A nanobody against an ArsR/SmtB family transcription factor

A loop of leucine, proline, valine and glycine offers a binder an awkward mix: small oily surfaces to cover, and only backbone atoms for hydrogen bonds. That was the problem at this site on an ArsR/SmtB family transcription factor from Pseudonocardiaceae, where polar and charged residues lay close by. Every structure and outcome here was a computed prediction, untested by experiment.

Target sequence: MRFLDVVHALSDPLRLGIVAALARTPDVPCGGFDLPVGKSASSRHFRILRESGVVRQWDEGTRRLNTLRKSECDRRFPGLLDLAILEGQPFRVDVTHHSAEASNYSR

Starting nanobody: DVQLVESGGGVVQPGGSLRLSCVASGYSVSILNMGWYRQAPGKEREKVAHIDKDGDIDYADSAKGRFTISRDESKNTVYLQMNSLRPEDTAAYYCRAFLASLFQTYWGQGTLVTVSS

Numbering runs sequentially along each chain and follows no antibody scheme. In the starting model, the binder's CDR3 placed R96 against target P36, F98 against P36 and V37, and F103 against P13, L14, F91 and R92. In CDR2, H50 lay on target V37 and G38, D54 and D56 formed salt bridges with R44, and D58 hydrogen-bonded to K39 and S40. Each trial changed the incumbent, meaning the best binder so far.

Trial 1 looked at D to Q at position 52, D to E at 58, R to N at 96 and F to W at 98. The predicted call was much weaker binding. No reliable pose emerged. The changes disturbed both the CDR2 hydrogen bonds and the CDR3 cover over target P36, so none could be blamed alone.

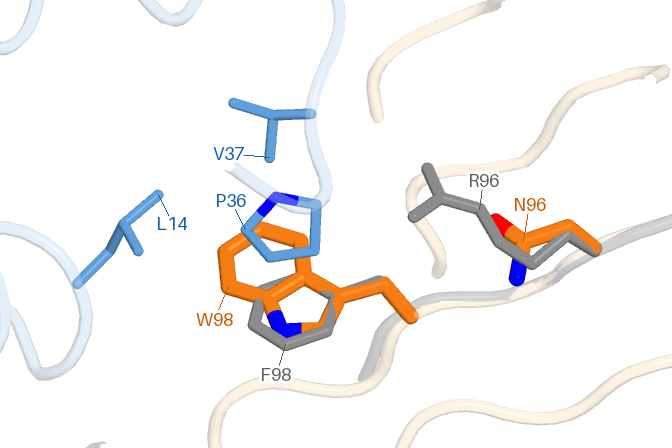
F to W at 98 and R to N at 96, laid onto the earlier pose near target L14, P36 and V37, with old side chains gray, new ones orange and target residues blue. Here and below, any dashes link polar atoms that lie close in one sampled model; a bond that most other predictions lack is treated as absent in the text.

For trial 2, with H to N at position 50, F to V at 98, A to R at 100 and F to G at 103, the interface was predicted to bind far worse. The model could not place this variant with confidence. Removing the rings that covered target V37, P36, P13 and L14 plausibly cost much nonpolar contact, though the changes were not separated.

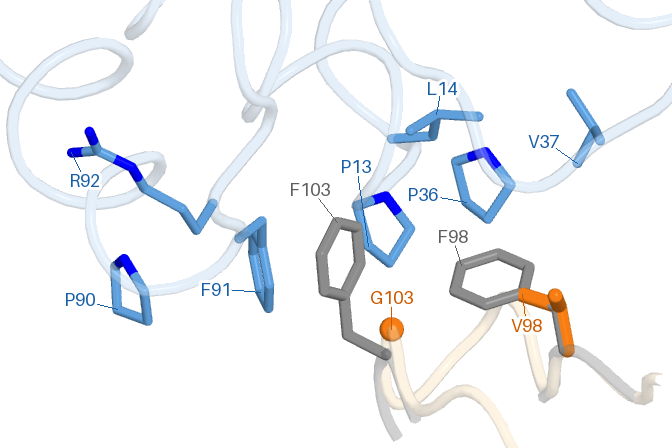
F to G at 103 and F to V at 98, laid onto the earlier pose near target P13, L14, P36, V37 and P90 to R92.

With T to F at position 105 in trial 3, the binder was expected to bind better. Threonine in this CDR3 position had only grazed target P36, whereas phenylalanine packed against it. An aromatic face suits a proline ring, which probably explained the gain. This became the incumbent, in whose model binder D56 hydrogen-bonded to target S40 and D58 simply rested on K39.

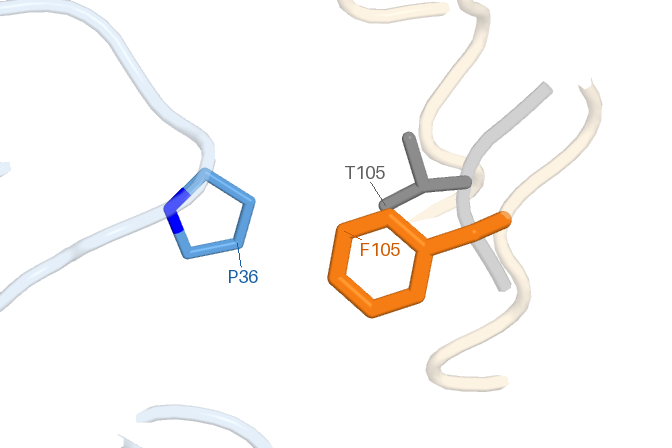
T to F at 105, with target P36.

Trial 4, D to N at position 58 with F to M at 98, was flagged for a large predicted affinity loss. No dependable pose remained. A negative charge beside target K39 and a rigid ring over P36 and V37 had gone together, leaving their shares uncertain.

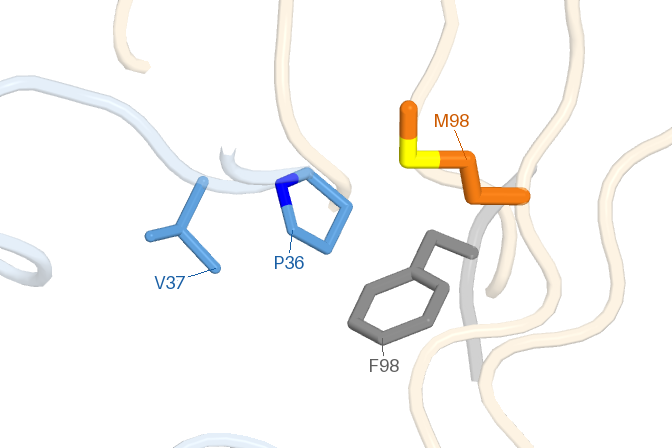
F to M at 98, with target P36 and V37.

The trial 5 variant, F to P at position 98, probably bound far worse, according to the model. It had no convincing pose. Proline could not match phenylalanine's reach over target P36 and V37, and its constrained backbone may also have distorted CDR3.

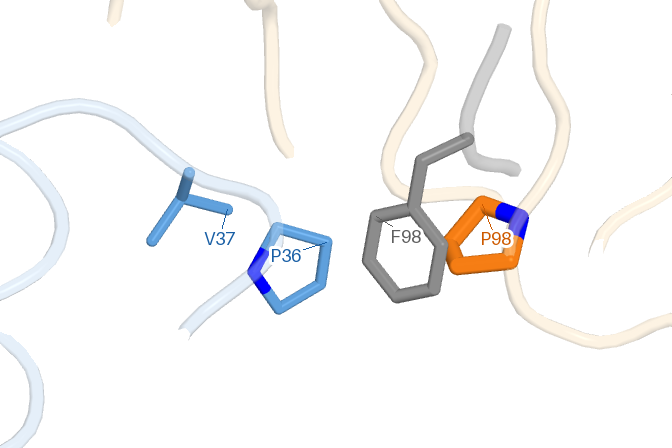
F to P at 98, with target P36 and V37.

In trial 6, H to L at position 50, D to M at 58, F to M at 98 and A to F at 100 amounted to a neutral set for predicted binding. The pose shifted. Binder M98 kept target P36 but lost V37, while L50 covered both, M58 lay along G38 and K39, and F100 reached P13 and L14. Binder N33 and Y37 gained hydrogen bonds to the target's P36 backbone and D34, respectively. These gains may have offset the missing ring at 98, but the incumbent stayed.

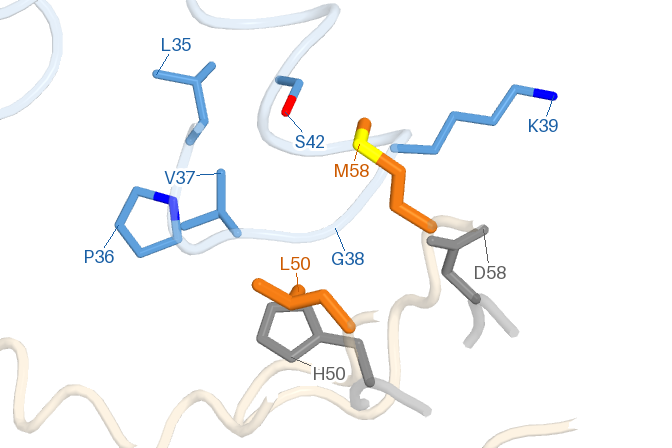
H to L at 50 and D to M at 58, with target L35 to K39 and S42.

Trial 7 looked at A to V at position 100, and the predicted call was sharply reduced binding. Alanine had scarcely met target P13, so the contacts did not explain why the pose became unreliable. Since the larger phenylalanine had fitted in trial 6, valine's branching next to the backbone was a likelier cause than bulk.

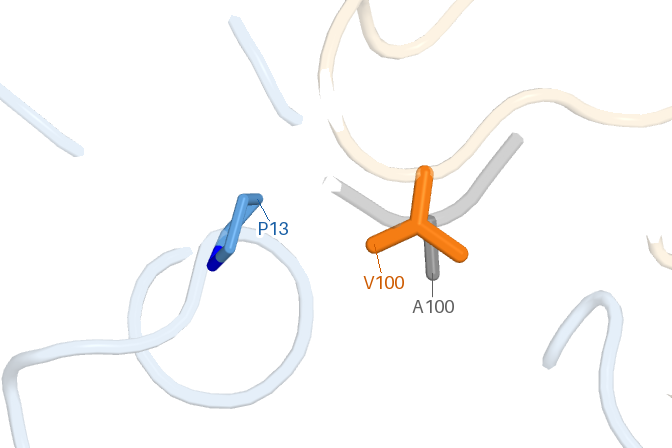
A to V at 100, with target P13.

For trial 8, D to Q at position 56, the modelled interface bound worse. Glutamine still touched target S40 but lost aspartate's hydrogen bond to it. A short carboxylate apparently suited the serine better than a longer, neutral amide.

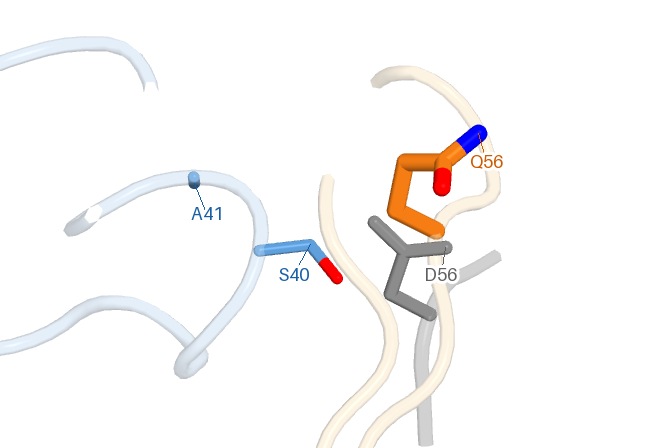
D to Q at 56, with target S40 and A41.

With H to Q at position 50 and D to R at 56 in trial 9, the binder was expected to bind far worse. No trustworthy pose was found. The pair removed a ring from target V37 and replaced the partner of S40 with a positive charge, on a surface already carrying K39 and R44. Either could have mattered.

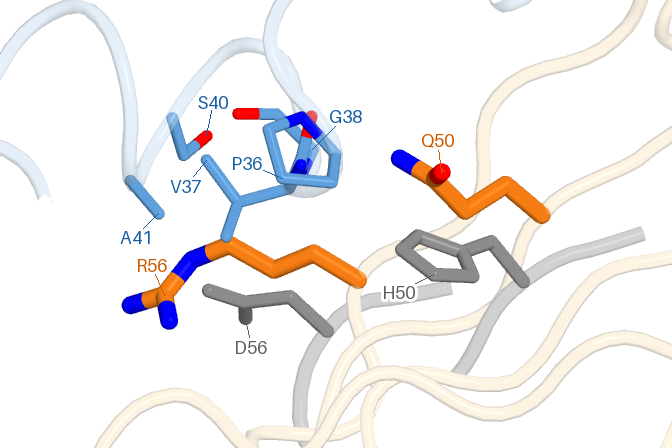
H to Q at 50 and D to R at 56, with target P36 to G38, S40 and A41.

Trial 10, R to W at position 96 with A to Y at 100, was flagged as leaving predicted affinity about level. Tryptophan stayed on target P36 without arginine's hydrogen bond to its backbone, though binder N33 gained one there. Y100 hydrogen-bonded to target D12 and covered P13, L14 and V37, while binder F98 lost V37. Gains and losses seemed to cancel, and the incumbent remained.

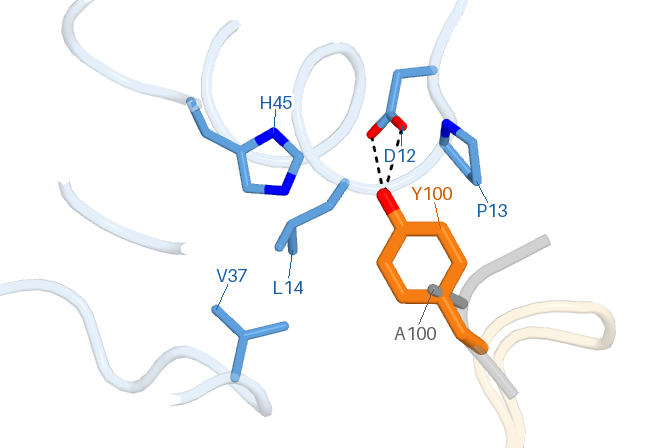
A to Y at 100, with target D12, P13, L14, V37 and H45.

The trial 11 variant, I to T at position 57 with S to R at 101, probably bound better, by the model's estimate. Neither residue at 57 in CDR2 made lasting target contact, and arginine at 101 in CDR3 only brushed target P13, as serine had. The contacts left the gain unexplained. Both changes entered the incumbent.

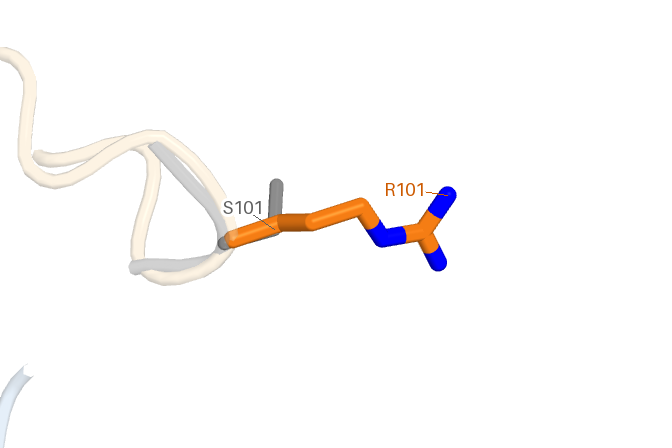
S to R at 101, with no target residue near enough to draw.

In trial 12, F to V at position 105 was a large downgrade to predicted binding. Valine lost steady contact with target P36, and binder D52 lost a hydrogen bond to the target's G38 backbone. Like the original threonine, valine was presumably too short to cover the proline.

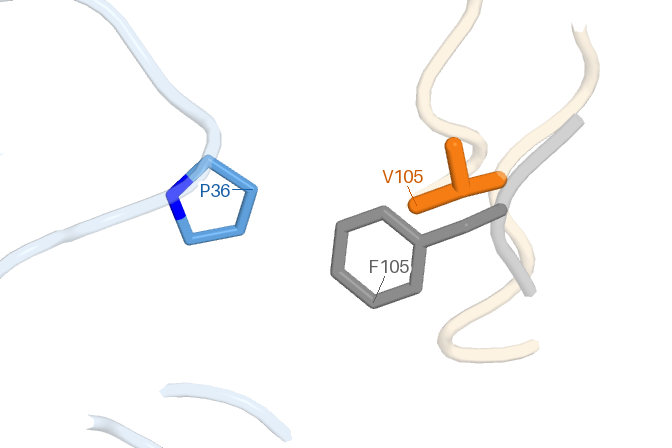
F to V at 105, with target P36.

Trial 13 looked at S to T at position 28, I to D at 31, N to D at 33 and A to G at 100. The predicted call was enhanced binding. In CDR1, positions 28 and 31 still made no steady contact and 33 stayed on target V37, while G100 remained at the fringe of P13. Binder D52 lost its hydrogen bond to target G38, but binder K53 no longer sat near the like-charged target R44. Less repulsion and added negative charge may have helped, though no change was isolated. All were carried into the incumbent.

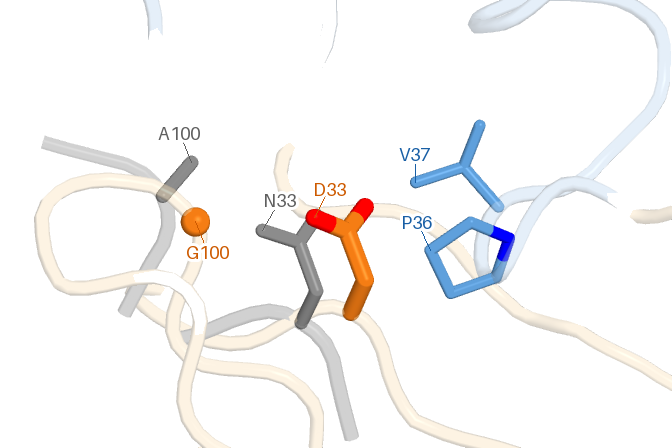
N to D at 33 and A to G at 100, with target P36 and V37.

For trial 14, F to W at position 103, the interface was predicted to bind about the same. Tryptophan kept target P13, L14 and F91 and added P36 and R92, but binder R96 lost its packing on P36. The larger ring appeared to redistribute contact without net benefit, so F103 stayed.

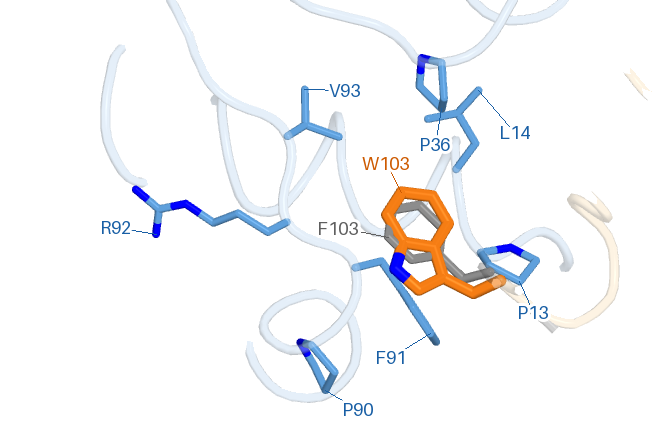
F to W at 103, with target P13, L14, P36 and P90 to V93.

With R to H at position 96 in trial 15, the binder was expected to bind much worse. Arginine had both lain against target P36 and hydrogen-bonded to its backbone; histidine hardly reached it. Reach probably mattered, since tryptophan had kept the packing in trial 10, albeit helped perhaps by its companion change.

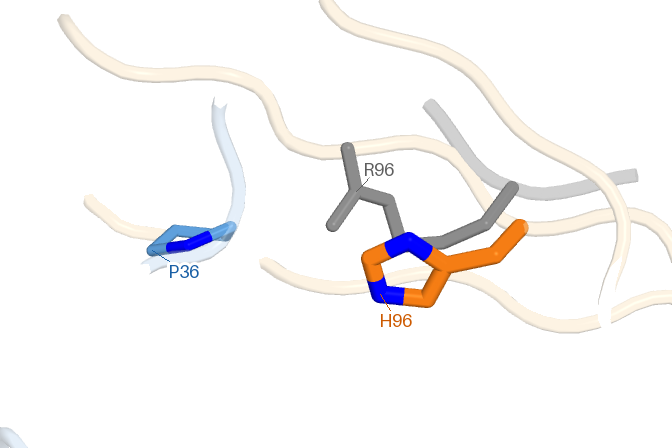
R to H at 96, with target P36.

Trial 16, F to Y at position 98, was flagged for a predicted affinity loss. Both rings sat on target P36 and V37, so the contacts gave no clear reason. Burying the added hydroxyl without a partner was one possible cost.

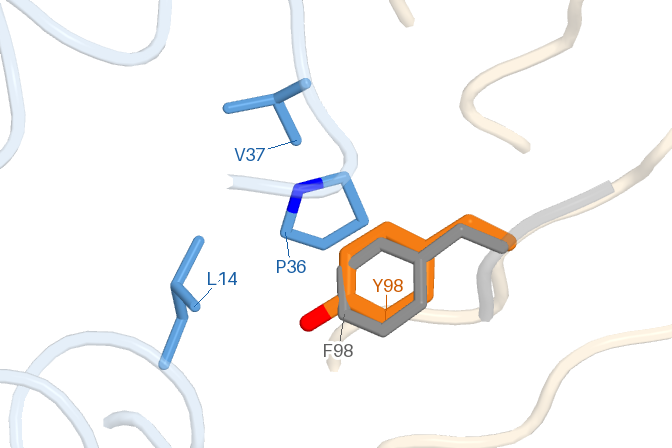
F to Y at 98, with target L14, P36 and V37.

The trial 17 variant, F to R at position 103, probably bound far worse in the model's assessment. It lacked a credible pose. A flexible, charged side chain was presumably a poor replacement for a ring on the oily patch of target P13, L14 and F91, especially beside the positive R92.

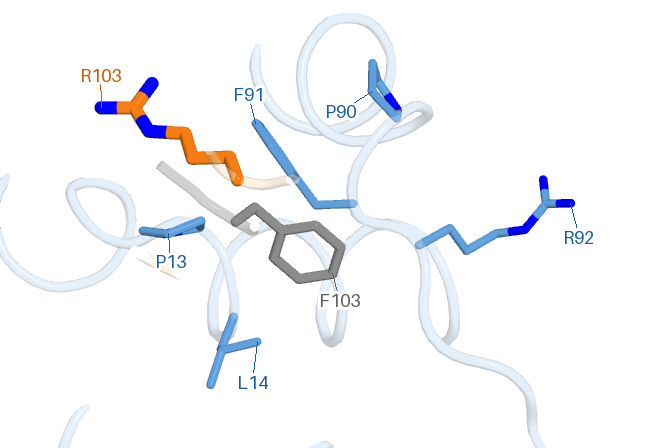
F to R at 103, with target P13, L14 and P90 to R92.

The best design overall came from trial 13 and retained the changes from trials 3 and 11. It had a confidently modelled interface and was predicted to bind far better than the start.

Final nanobody: DVQLVESGGGVVQPGGSLRLSCVASGYTVSDLDMGWYRQAPGKEREKVAHIDKDGDTDYADSAKGRFTISRDESKNTVYLQMNSLRPEDTAAYYCRAFLGRLFQFYWGQGTLVTVSS

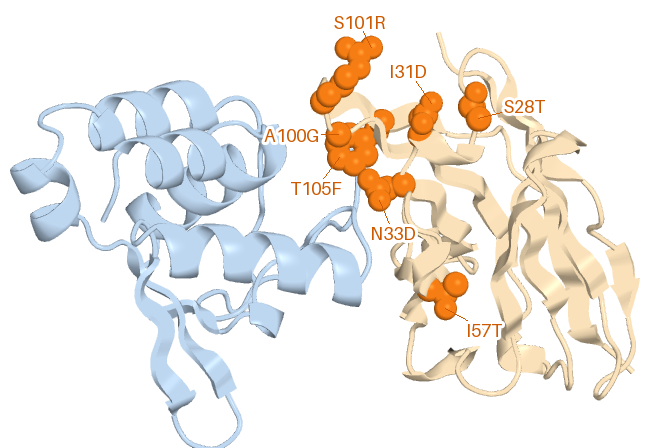
The final complex, with the target pale blue, the binder pale orange and side chains differing from the start as orange spheres.

The predictions favored a binder that wrapped target P36 and V37: phenylalanine at 98 and 105, and a long side chain at 96, where arginine also bonded to the backbone. They favored phenylalanine or tryptophan at 103 for target P13, L14 and F91, and aspartate at 56 for S40. Binder D33 and H50 on target V37, with H50 also bonding to the G38 backbone, and D58 along G38 and K39 completed the interface, though none was tested alone. The predictions argued against proline or tyrosine at 98, valine at 100 or 105, histidine at 96, glutamine at 56 and arginine at 103. More tentatively, they favored keeping positive charge away from target R44.